# Fitting an antibody to the loops of a bacterial VHL-like domain

How can an antibody grip a surface made largely of loops, where greasy side chains lie among charges and exposed backbone? It has to cover the hydrocarbon without leaving polar groups stripped of water and short of a partner. That was the problem posed by a von Hippel-Lindau disease tumour suppressor beta domain-containing protein from Alcaligenaceae.

The target sequence: MKRSLPVLPCEHEASLASIESHTPTEVTFLNDSDERVTVYWLGFDGNRVKYMDLAAGGSYRQQTYLSHPWVVAGANDRCLGLYLPRATRGVAVVGSPATR

The starting antibody Fv: VH: EVQLLESGPELVRLGASVKVSCKASGYSSDNYLMYWVKQSHGKSLEWIGYIYDLFGATSYNQKFKGKATLTVDKSSSTAFMHLNSLTSEDSAVYYCARVRGSRKLKQRTEYWGQGTSVTVSS VL: DIVMTQAAPSVPVTPGESVSISCRSSKSLLDPFGDMSLYWFLQRPGQSPQLLIYRASKRFSGVPDRFSGSGSGTAFTLRISKVEAEDVGVYYCMQALENPYTFGGGTKLDVK

The two are predicted to dock like this:
């Protein structure tokens, strides 16, 4: 069973910043969109810190912490979604599901 | 202003259990940690653990594993700490504290409850 | 466990004077993000602790600018300039680098 993280609405970014928890976890970012995206960590002051450019169809594993929010951005750094890690490993799926 | 209201003082018997509550007023944030801290009379502060409210994920001081259980009820904005198998060494004041990062304020916010006195009688 | 040491259990001070409170840790408090995971609290008589300083040197909102934190690695200092009568209480340092988070033994500021 894949543990997909819910996508939070981008308007929440203005109220989010990382909190020091020091409880390690992992997020797999999967770009299921048709465009290149950029993965950002929201630091302790809420500023975006770039971690990865991810081609369409690409994925990678990101070590992180509980209570550390992440932003995935598309063209012109437009927020596509926000992700909050869970204590168990999860997948941040970017983009629409395939037509099913 | 955020306020944390803890439940009232408890006088309990050896071997019993107690549940301390910590209610947050006027707030529905989903990205914060609730810490619990013990202060025995005349002693320093001891960190018990935290609960990450959104998912109920916990981290415990090993000293308190098996003694304390942290939970949260999101519908009432209330965090709970359950202490079991009470001994005289559990007599203390117990604080909750809520920690949140804020992009709008560009800083950490941290607020403490007023404390709950637990007295364990023989 | 990281041991936090506040060598002075109390410090007498006269209003208007400056005072420094020391805290040492048994290992470096530098976290993976380049910050010091060191916090200062004041507990006034009969009250809960309140945050003064986070990440060794950042003042919490509403804390007067006469409070400042400094230090790195294993040695940290809270400085209070122009002490006021309301500053009476016990000052605690805390580390949140690793589980269990630990507090120093406290330093009582005795304002005369």
């Amino acid at each position: 069973m894949k543990r997909s993280l819910p996508v939070l609405p981008c308007e929440h970014e203005a109220s989010l910043a990382s909190i020091e928890s020091h409880t390690p976890t992992e997020v797999t970012f999967l770009n299921d969109s048709d465009e290149r995206v950029t993965v950002y960590w929201l630091g302790f002051d809420g500023n975006r810190v770039k971690y990865m450019d991810l081609a369409a169809g690409g994925s990678y594993r990101q070590q992180t912490y509980l209570s550390h929010p992440w932003v995935v951005a598309g063209a012109n750094d437009r927020c596509l979604g926000l992700y909050l890690p869970r204590a168990t490993r999860g997948v941040a799926v970017v983009g629409s599901p395939a037509t099913r | 202003e955020v306020q944390l209201l803890e439940s009232g003082p408890e006088l309990v018997r050896l071997g019993a259990s107690v549940k301390v509550s910590c209610k947050a007023s006027g707030y529905s944030s989903d990205n914060y940690l609730m810490y619990w801290v013990k202060q025995s009379h005349g002693k320093s502060l001891e960190w018990i653990g935290y609960i990450y409210d959104l998912f109920g994920a916990t981290s415990y001081n090993q000293k308190f594993k098996g003694k304390a259980t942290l939970t949260v009820d999101k519908s009432s904005s209330t965090a709970f700490m359950h202490l079991n198998s009470l001994t005289s060494e559990d007599s203390a004041v117990y604080y909750c504290a809520r920690v949140r990062g804020s992009r709008k304020l560009k800083q950490r916010t941290e607020y403490w409850g007023q404390g709950t006195s637990v007295t364990v009688s023989s | 466990d990281i041991v936090m040491t506040q060598a002075a259990p109390s410090v007498p001070v006269t209003p208007g004077e400056s005072v420094s409170i020391s805290c040492r840790s048994s290992k470096s408090l530098l976290d993976p993000f380049g910050d010091m995971s060191l916090y200062w609290f004041l507990q006034r008589p009969g009250q809960s602790p309140q945050l003064l300083i986070y990440r060794a040197s950042k003042r919490f909102s509403g804390v007067p600018d006469r409070f400042s934190g400094s230090g790195s690695g294993t040695a940290f200092t809270l400085r209070i300039s122009k002490v006021e009568a309301e500053d009476v209480g016990v000052y605690y340092c805390m580390q949140a680098l690793e589980n269990p988070y630990t507090f120093g033994g406290g330093t009582k500021l005795d304002v005369k």

Every structure and every effect on binding here was computed, a model's judgement of the interface rather than a measurement. Numbering runs sequentially along each chain. Antibody residues are labelled heavy or light, and all others belong to the target. Each variant was compared with the parent, the best design up to that point.

## Heavy N31K and light L97T

The model suggested that heavy N31K with light L97T left affinity lower than before. Heavy Asn31, in CDR-H1, had rested against Leu16 and Leu84 and hydrogen-bonded to the Ala17 backbone, while light Leu97 only grazed His22. The variant could not be placed reliably, but a long, charged lysine may have suited those leucines poorly.

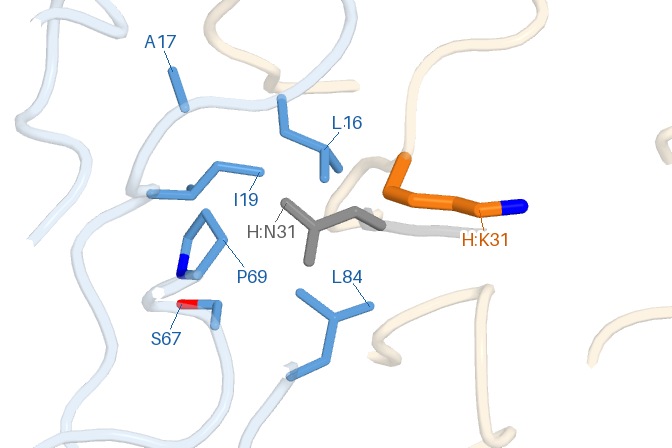
Heavy N31K near Leu16, Ala17 and Leu84, with the old side chain gray, the new one orange and target residues blue. These views use one predicted model apiece and draw its polar contacts as dashes; only those that persist from model to model count as bonds in the text.

## Light L97Y and Y101M

With light L97Y and Y101M applied, the hold on the target was expected to weaken. Both CDR-L3 residues had lain at the fringe, light Leu97 beside His22 and light Tyr101 along Glu20 to His22. Such faint contacts hardly explained the loss, and the variant had no dependable pose.

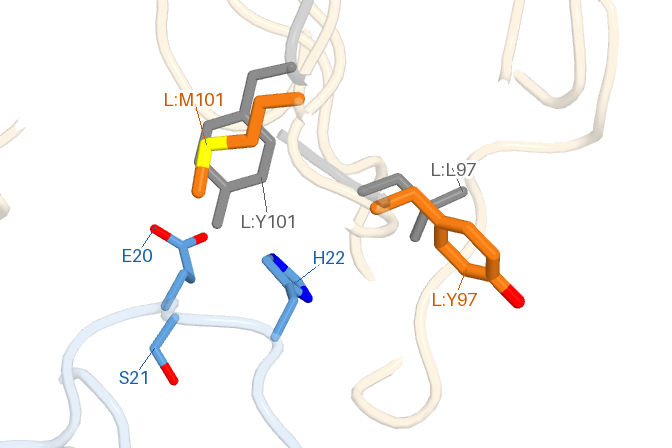
Light L97Y and Y101M beside Glu20, Ser21 and His22.

## Heavy S59Y and light R55F

Predicted binding after heavy S59Y and light R55F was weaker, with the pose uncertain. Heavy Ser59 had merely brushed Thr23, but light Arg55 had leaned on Phe44 and formed a salt bridge with Glu20. Phenylalanine could offer that carboxylate no charge, one plausible cost.

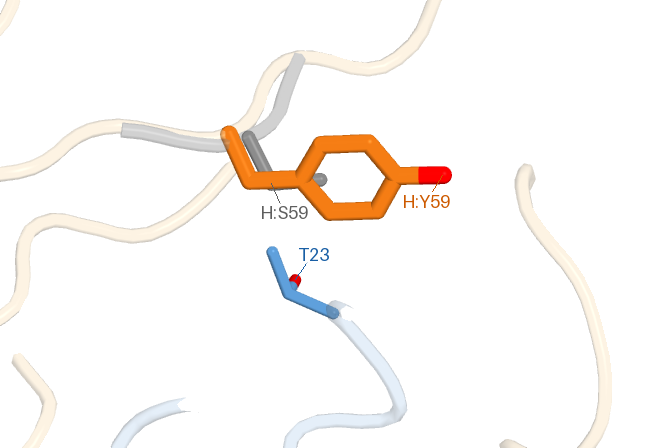
Heavy S59Y near Thr23, with the variant laid onto the parent's pose.

## Heavy S29F and F55Y

Introducing heavy S29F and F55Y greatly improved predicted binding. Heavy Ser29 had made no lasting contact, whereas phenylalanine reached Leu8 and His12. In CDR-H2, heavy Tyr55 kept the old ring's contacts with Leu84 and Arg86, added Pro6 and Pro85, and hydrogen-bonded to the Leu84 backbone. Both substitutions covered more surface, so either could have driven the gain. This variant became the parent.

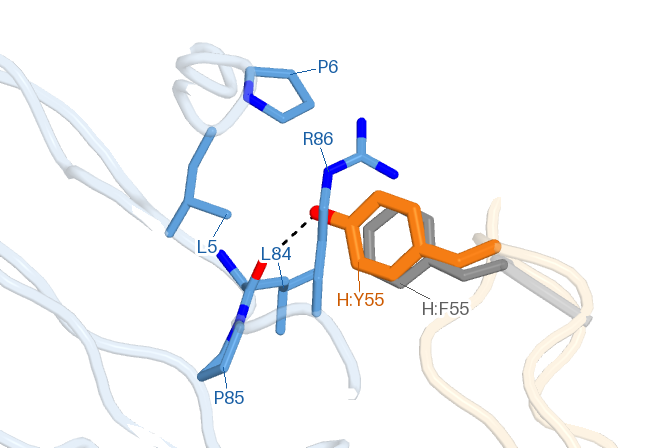
Heavy F55Y among Pro6, Leu84, Pro85 and Arg86.

## Heavy A57D and light D31G

The model indicated that heavy A57D with light D31G raised affinity. Heavy Asp57 preserved alanine's contact with Leu66 and also met Ala87, hydrogen-bonding to its backbone, as a short carboxylate readily can. Light position 31 gave up only a glancing touch on His22. The new bond was an attractive explanation, though unproven, and both substitutions were carried forward.

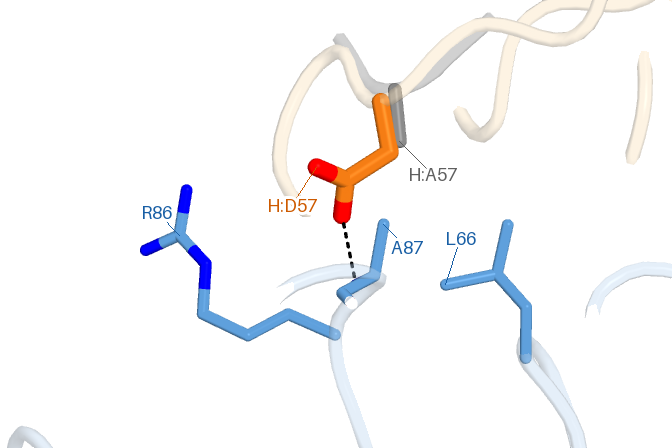
Heavy A57D beside Leu66, Arg86 and Ala87.

## Heavy Y50T and Y55D

Once heavy Y50T and Y55D were applied, binding was expected to weaken sharply, and no trustworthy pose emerged. Heavy Tyr50 had lain against Ser21 and His22 and hydrogen-bonded to Thr23, while heavy Tyr55 had covered the patch around Leu84. The shorter replacements probably could not span those gaps.

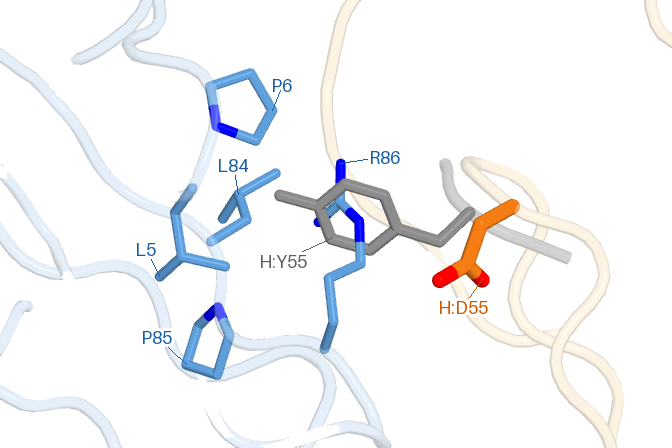
Heavy Y55D with Pro6, Leu84, Pro85 and Arg86.

## Heavy N31M and L54T

Computed binding after heavy N31M and L54T was weaker. Heavy Met31 touched both Leu16 and Leu84, but lacked the hydrogen bond that asparagine now made to the Ser67 backbone. Heavy Thr54 scarcely reached Leu84, where leucine had sat snugly. Either loss may have outweighed methionine's extra reach.

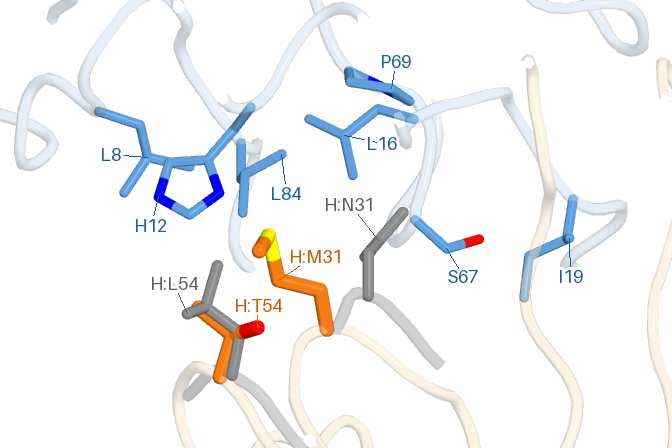
Heavy N31M and L54T near Leu16, Ser67 and Leu84.

## Heavy D53E and K104A

With heavy D53E and K104A introduced, binding was predicted to stay about the same. Neither original residue had a steady target contact, heavy Glu53 gained none, and heavy Ala104 just skimmed Ala14. These side chains apparently mattered little, and the parent was kept.

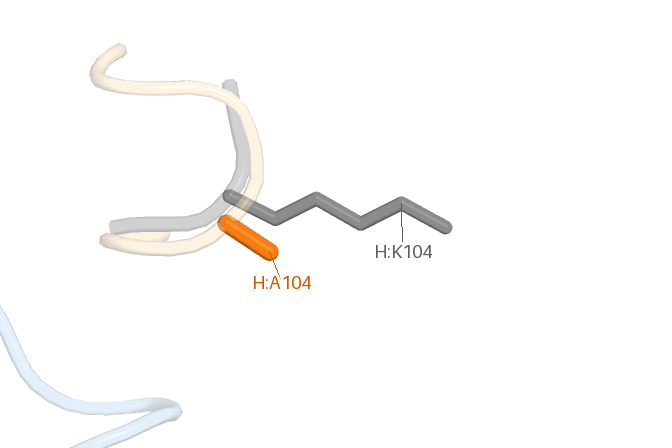
Heavy K104A, with no target residue close enough to be drawn.

## Heavy L33S and S59L

The model suggested that heavy L33S with S59L left affinity far lower. Heavy Leu33 had nestled against Ile19 and Ser67, and heavy Ser59 had hydrogen-bonded to His22. The pose became unreliable, perhaps because a polar group now faced hydrocarbon and hydrocarbon faced a polar partner.

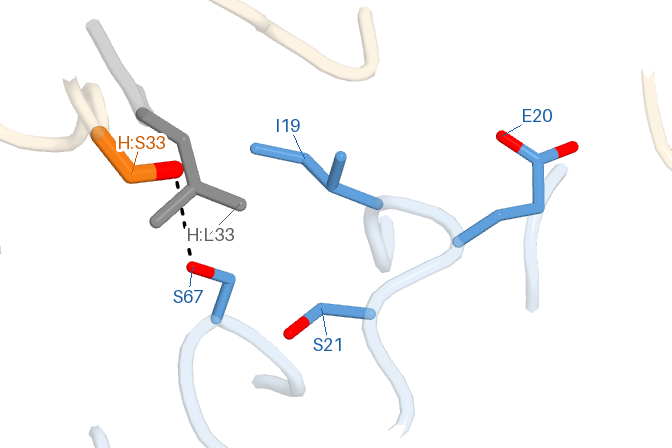
Heavy L33S near Ile19 and Ser67.

## Heavy N31P and light L38A

When heavy N31P and light L38A were applied, binding was expected to strengthen. Heavy Pro31 traded asparagine's Leu16 contact and Ser67 hydrogen bond for a seat against Leu84. Heavy Asp30 and heavy Arg103 gained hydrogen bonds to Ser15. Proline's rigid ring may have set CDR-H1 in a useful shape, although light position 38, clear of the target throughout, could have acted indirectly. This became the parent.

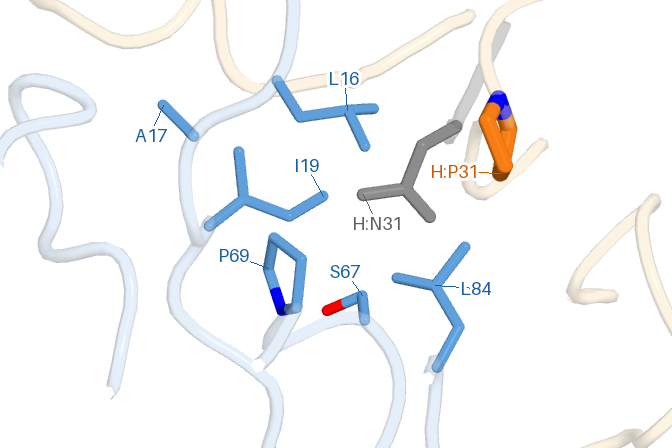
Heavy N31P near Leu16, Ser67 and Leu84.

## Heavy V99T and light N99L

Modelled binding after heavy V99T and light N99L was weaker. Heavy Val99, in CDR-H3, had pressed against Ile19, but threonine, similar in shape and more polar, hardly touched it. Light Leu99 added only faint contact with His22 and Thr23, where asparagine had none. Ile19 seemed to prefer a hydrocarbon neighbour.

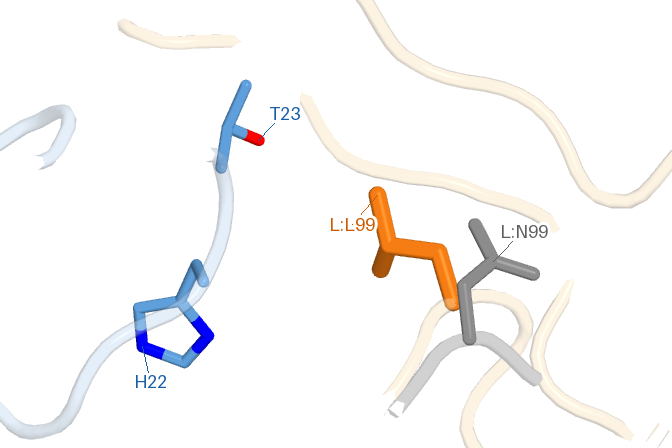
Light N99L beside His22 and Thr23.

## Heavy L33V and Y35H

Introducing heavy L33V and Y35H weakened predicted binding. The shorter heavy Val33 held Ile19 but lost Ser67, and heavy His35 lost tyrosine's slight contact with Glu20. Heavy Arg108 and light Arg55 gained salt bridges to Glu20, which apparently did not compensate.

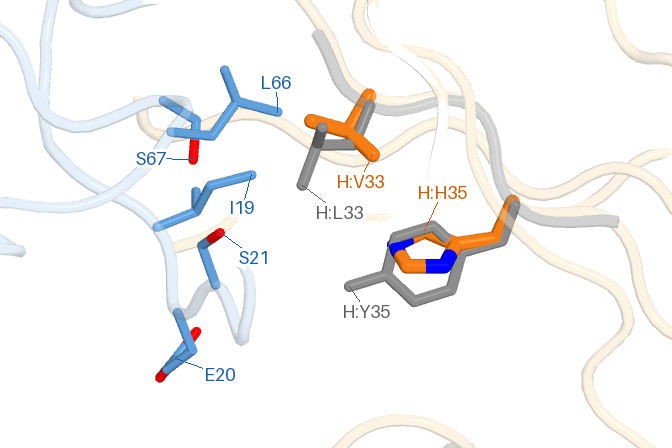
Heavy L33V and Y35H near Ile19, Glu20 and Ser67.

## Heavy L33I and G101R

The model put affinity lower after heavy L33I and G101R. Heavy Ile33 kept Ile19 but exchanged Ser67 for Glu20. Where glycine had barely met the target, heavy Arg101 lay against Ile19 and Phe44, bonded to the Phe44 backbone and paired with Asp45. Yet heavy Tyr55 lost its grip on Leu84, suggesting that the new contacts came at the expense of better ones.

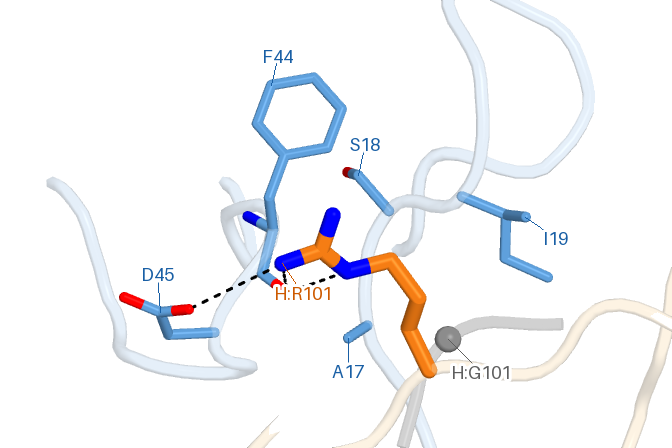
Heavy G101R near Ile19, Phe44 and Asp45.

## Heavy Y52F and light P32A

With heavy Y52F and light P32A applied, binding was expected to persist essentially unchanged. Heavy Phe52 retained Leu66 and Ser67 and added Leu84, so the tyrosine hydroxyl looked dispensable. Light Ala32 loosened proline's contact with Tyr65. Small effects may have cancelled, and the parent stayed.

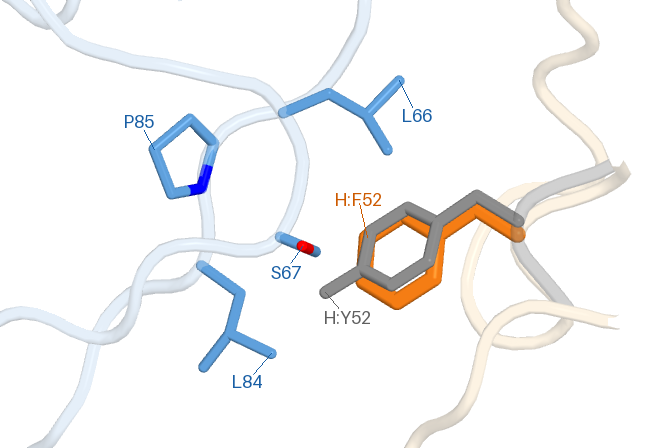
Heavy Y52F beside Leu66, Ser67 and Leu84.

## Heavy P31L and Y35F

Predicted binding after heavy P31L and Y35F was much weaker. Heavy Leu31 touched Leu16 as well as Leu84, but the Ser15 hydrogen bonds that had arrived with proline disappeared. Heavy Phe35 also lost tyrosine's faint contact with Glu20. Loop shape may have counted for more than hydrophobic bulk, though the missing hydroxyl remained a suspect.

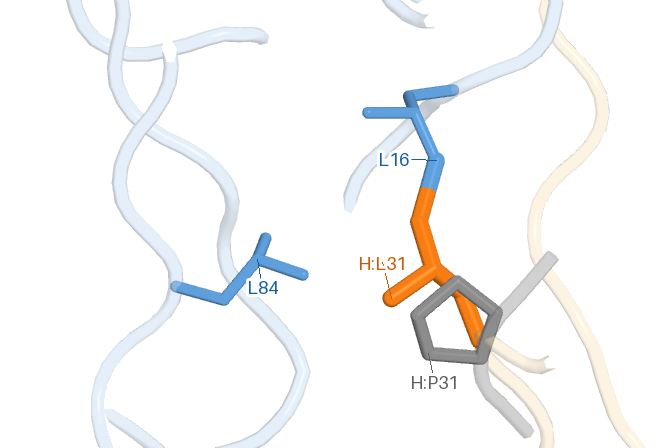
Heavy P31L beside Leu16 and Leu84.

## Light P32A and Y39S

Introducing light P32A and Y39S was predicted to weaken binding. Light Ala32 again slackened the Tyr65 contact, and light Ser39 lost tyrosine's hydrogen bond to Glu20, as did the unchanged light Ser37. Because light P32A had already appeared in a neutral variant, the lost reach of light Tyr39 was the likelier cause.

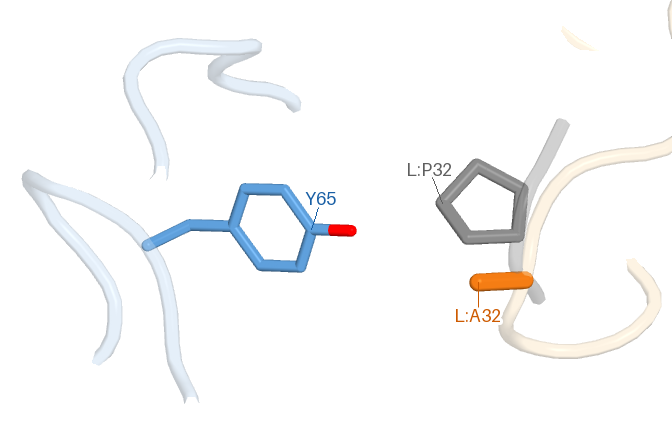
Light P32A beside Tyr65.

## Heavy Y52R and Y55A

The model suggested that heavy Y52R with Y55A left affinity far below the parent's. Heavy Arg52 kept Leu66, bonded to its backbone and reached Leu84, but lost Ser67. Heavy Ala55 met only Arg86, abandoning Pro6, Leu84 and Pro85. New hydrogen bonds seemed a poor substitute for aromatic rings on this greasy patch.

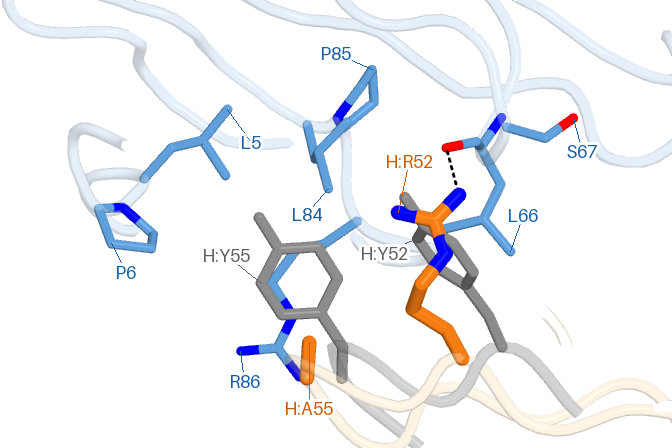
Heavy Y52R and Y55A near Pro6, Leu66, Leu84 and Arg86.

## Heavy L54I and light S37V

When heavy L54I and light S37V were applied, binding was expected to hold about level. Heavy Ile54 covered Leu84 as leucine had. Light Val37 forfeited serine's hydrogen bond to Glu20, but heavy Arg108 and light Arg55 formed salt bridges there, perhaps making up the difference. The parent was retained.

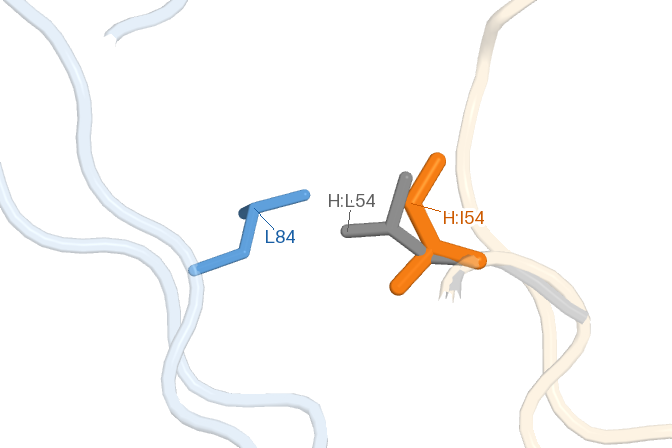
Heavy L54I against Leu84.

## What the target asked of a binder

The best design carried heavy S29F, N31P, F55Y and A57D with light D31G and L38A. Its interface was modelled with confidence, and its predicted binding was far better than at the start.

Its sequence: VH: EVQLLESGPELVRLGASVKVSCKASGYSFDPYLMYWVKQSHGKSLEWIGYIYDLYGDTSYNQKFKGKATLTVDKSSSTAFMHLNSLTSEDSAVYYCARVRGSRKLKQRTEYWGQGTSVTVSS VL: DIVMTQAAPSVPVTPGESVSISCRSSKSLLGPFGDMSAYWFLQRPGQSPQLLIYRASKRFSGVPDRFSGSGSGTAFTLRISKVEAEDVGVYYCMQALENPYTFGGGTKLDVK

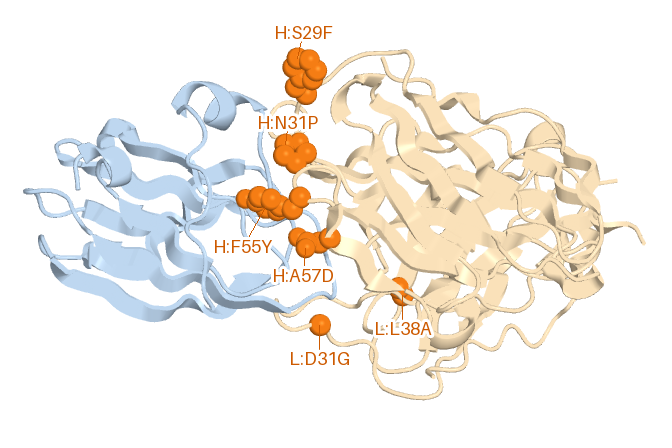
The final complex, with the target pale blue, the binder pale orange and the side chains that differ from the start as orange spheres.

Substitutions always came in pairs, so preferences at single positions remained inferences. Above all, the predictions favored covering the surface around Leu66 and Leu84 with rings at heavy 52 and 55, tyrosine at the latter to reach the backbone, leucine or isoleucine at heavy 54, and a compact proline at heavy 31. Heavy Asp57 secured the edge at Ala87. Against Ile19 they favored leucine specifically at heavy 33 and valine at heavy 99.

The polar stretch from Glu20 to Thr23 seemed best met by side chains long enough to hydrogen-bond, notably heavy Tyr50 and light Tyr39. Light Phe33 lay among Trp41, Phe44, Tyr65 and His68 in both the starting and final designs, though it was never varied.

The predictions argued against shrinking the contacting tyrosines, placing long side chains at heavy 31, and putting polar groups against Ile19 or in place of the hydrocarbon covering Leu84. Extra salt bridges were no guarantee of improvement when the close fit around them was lost.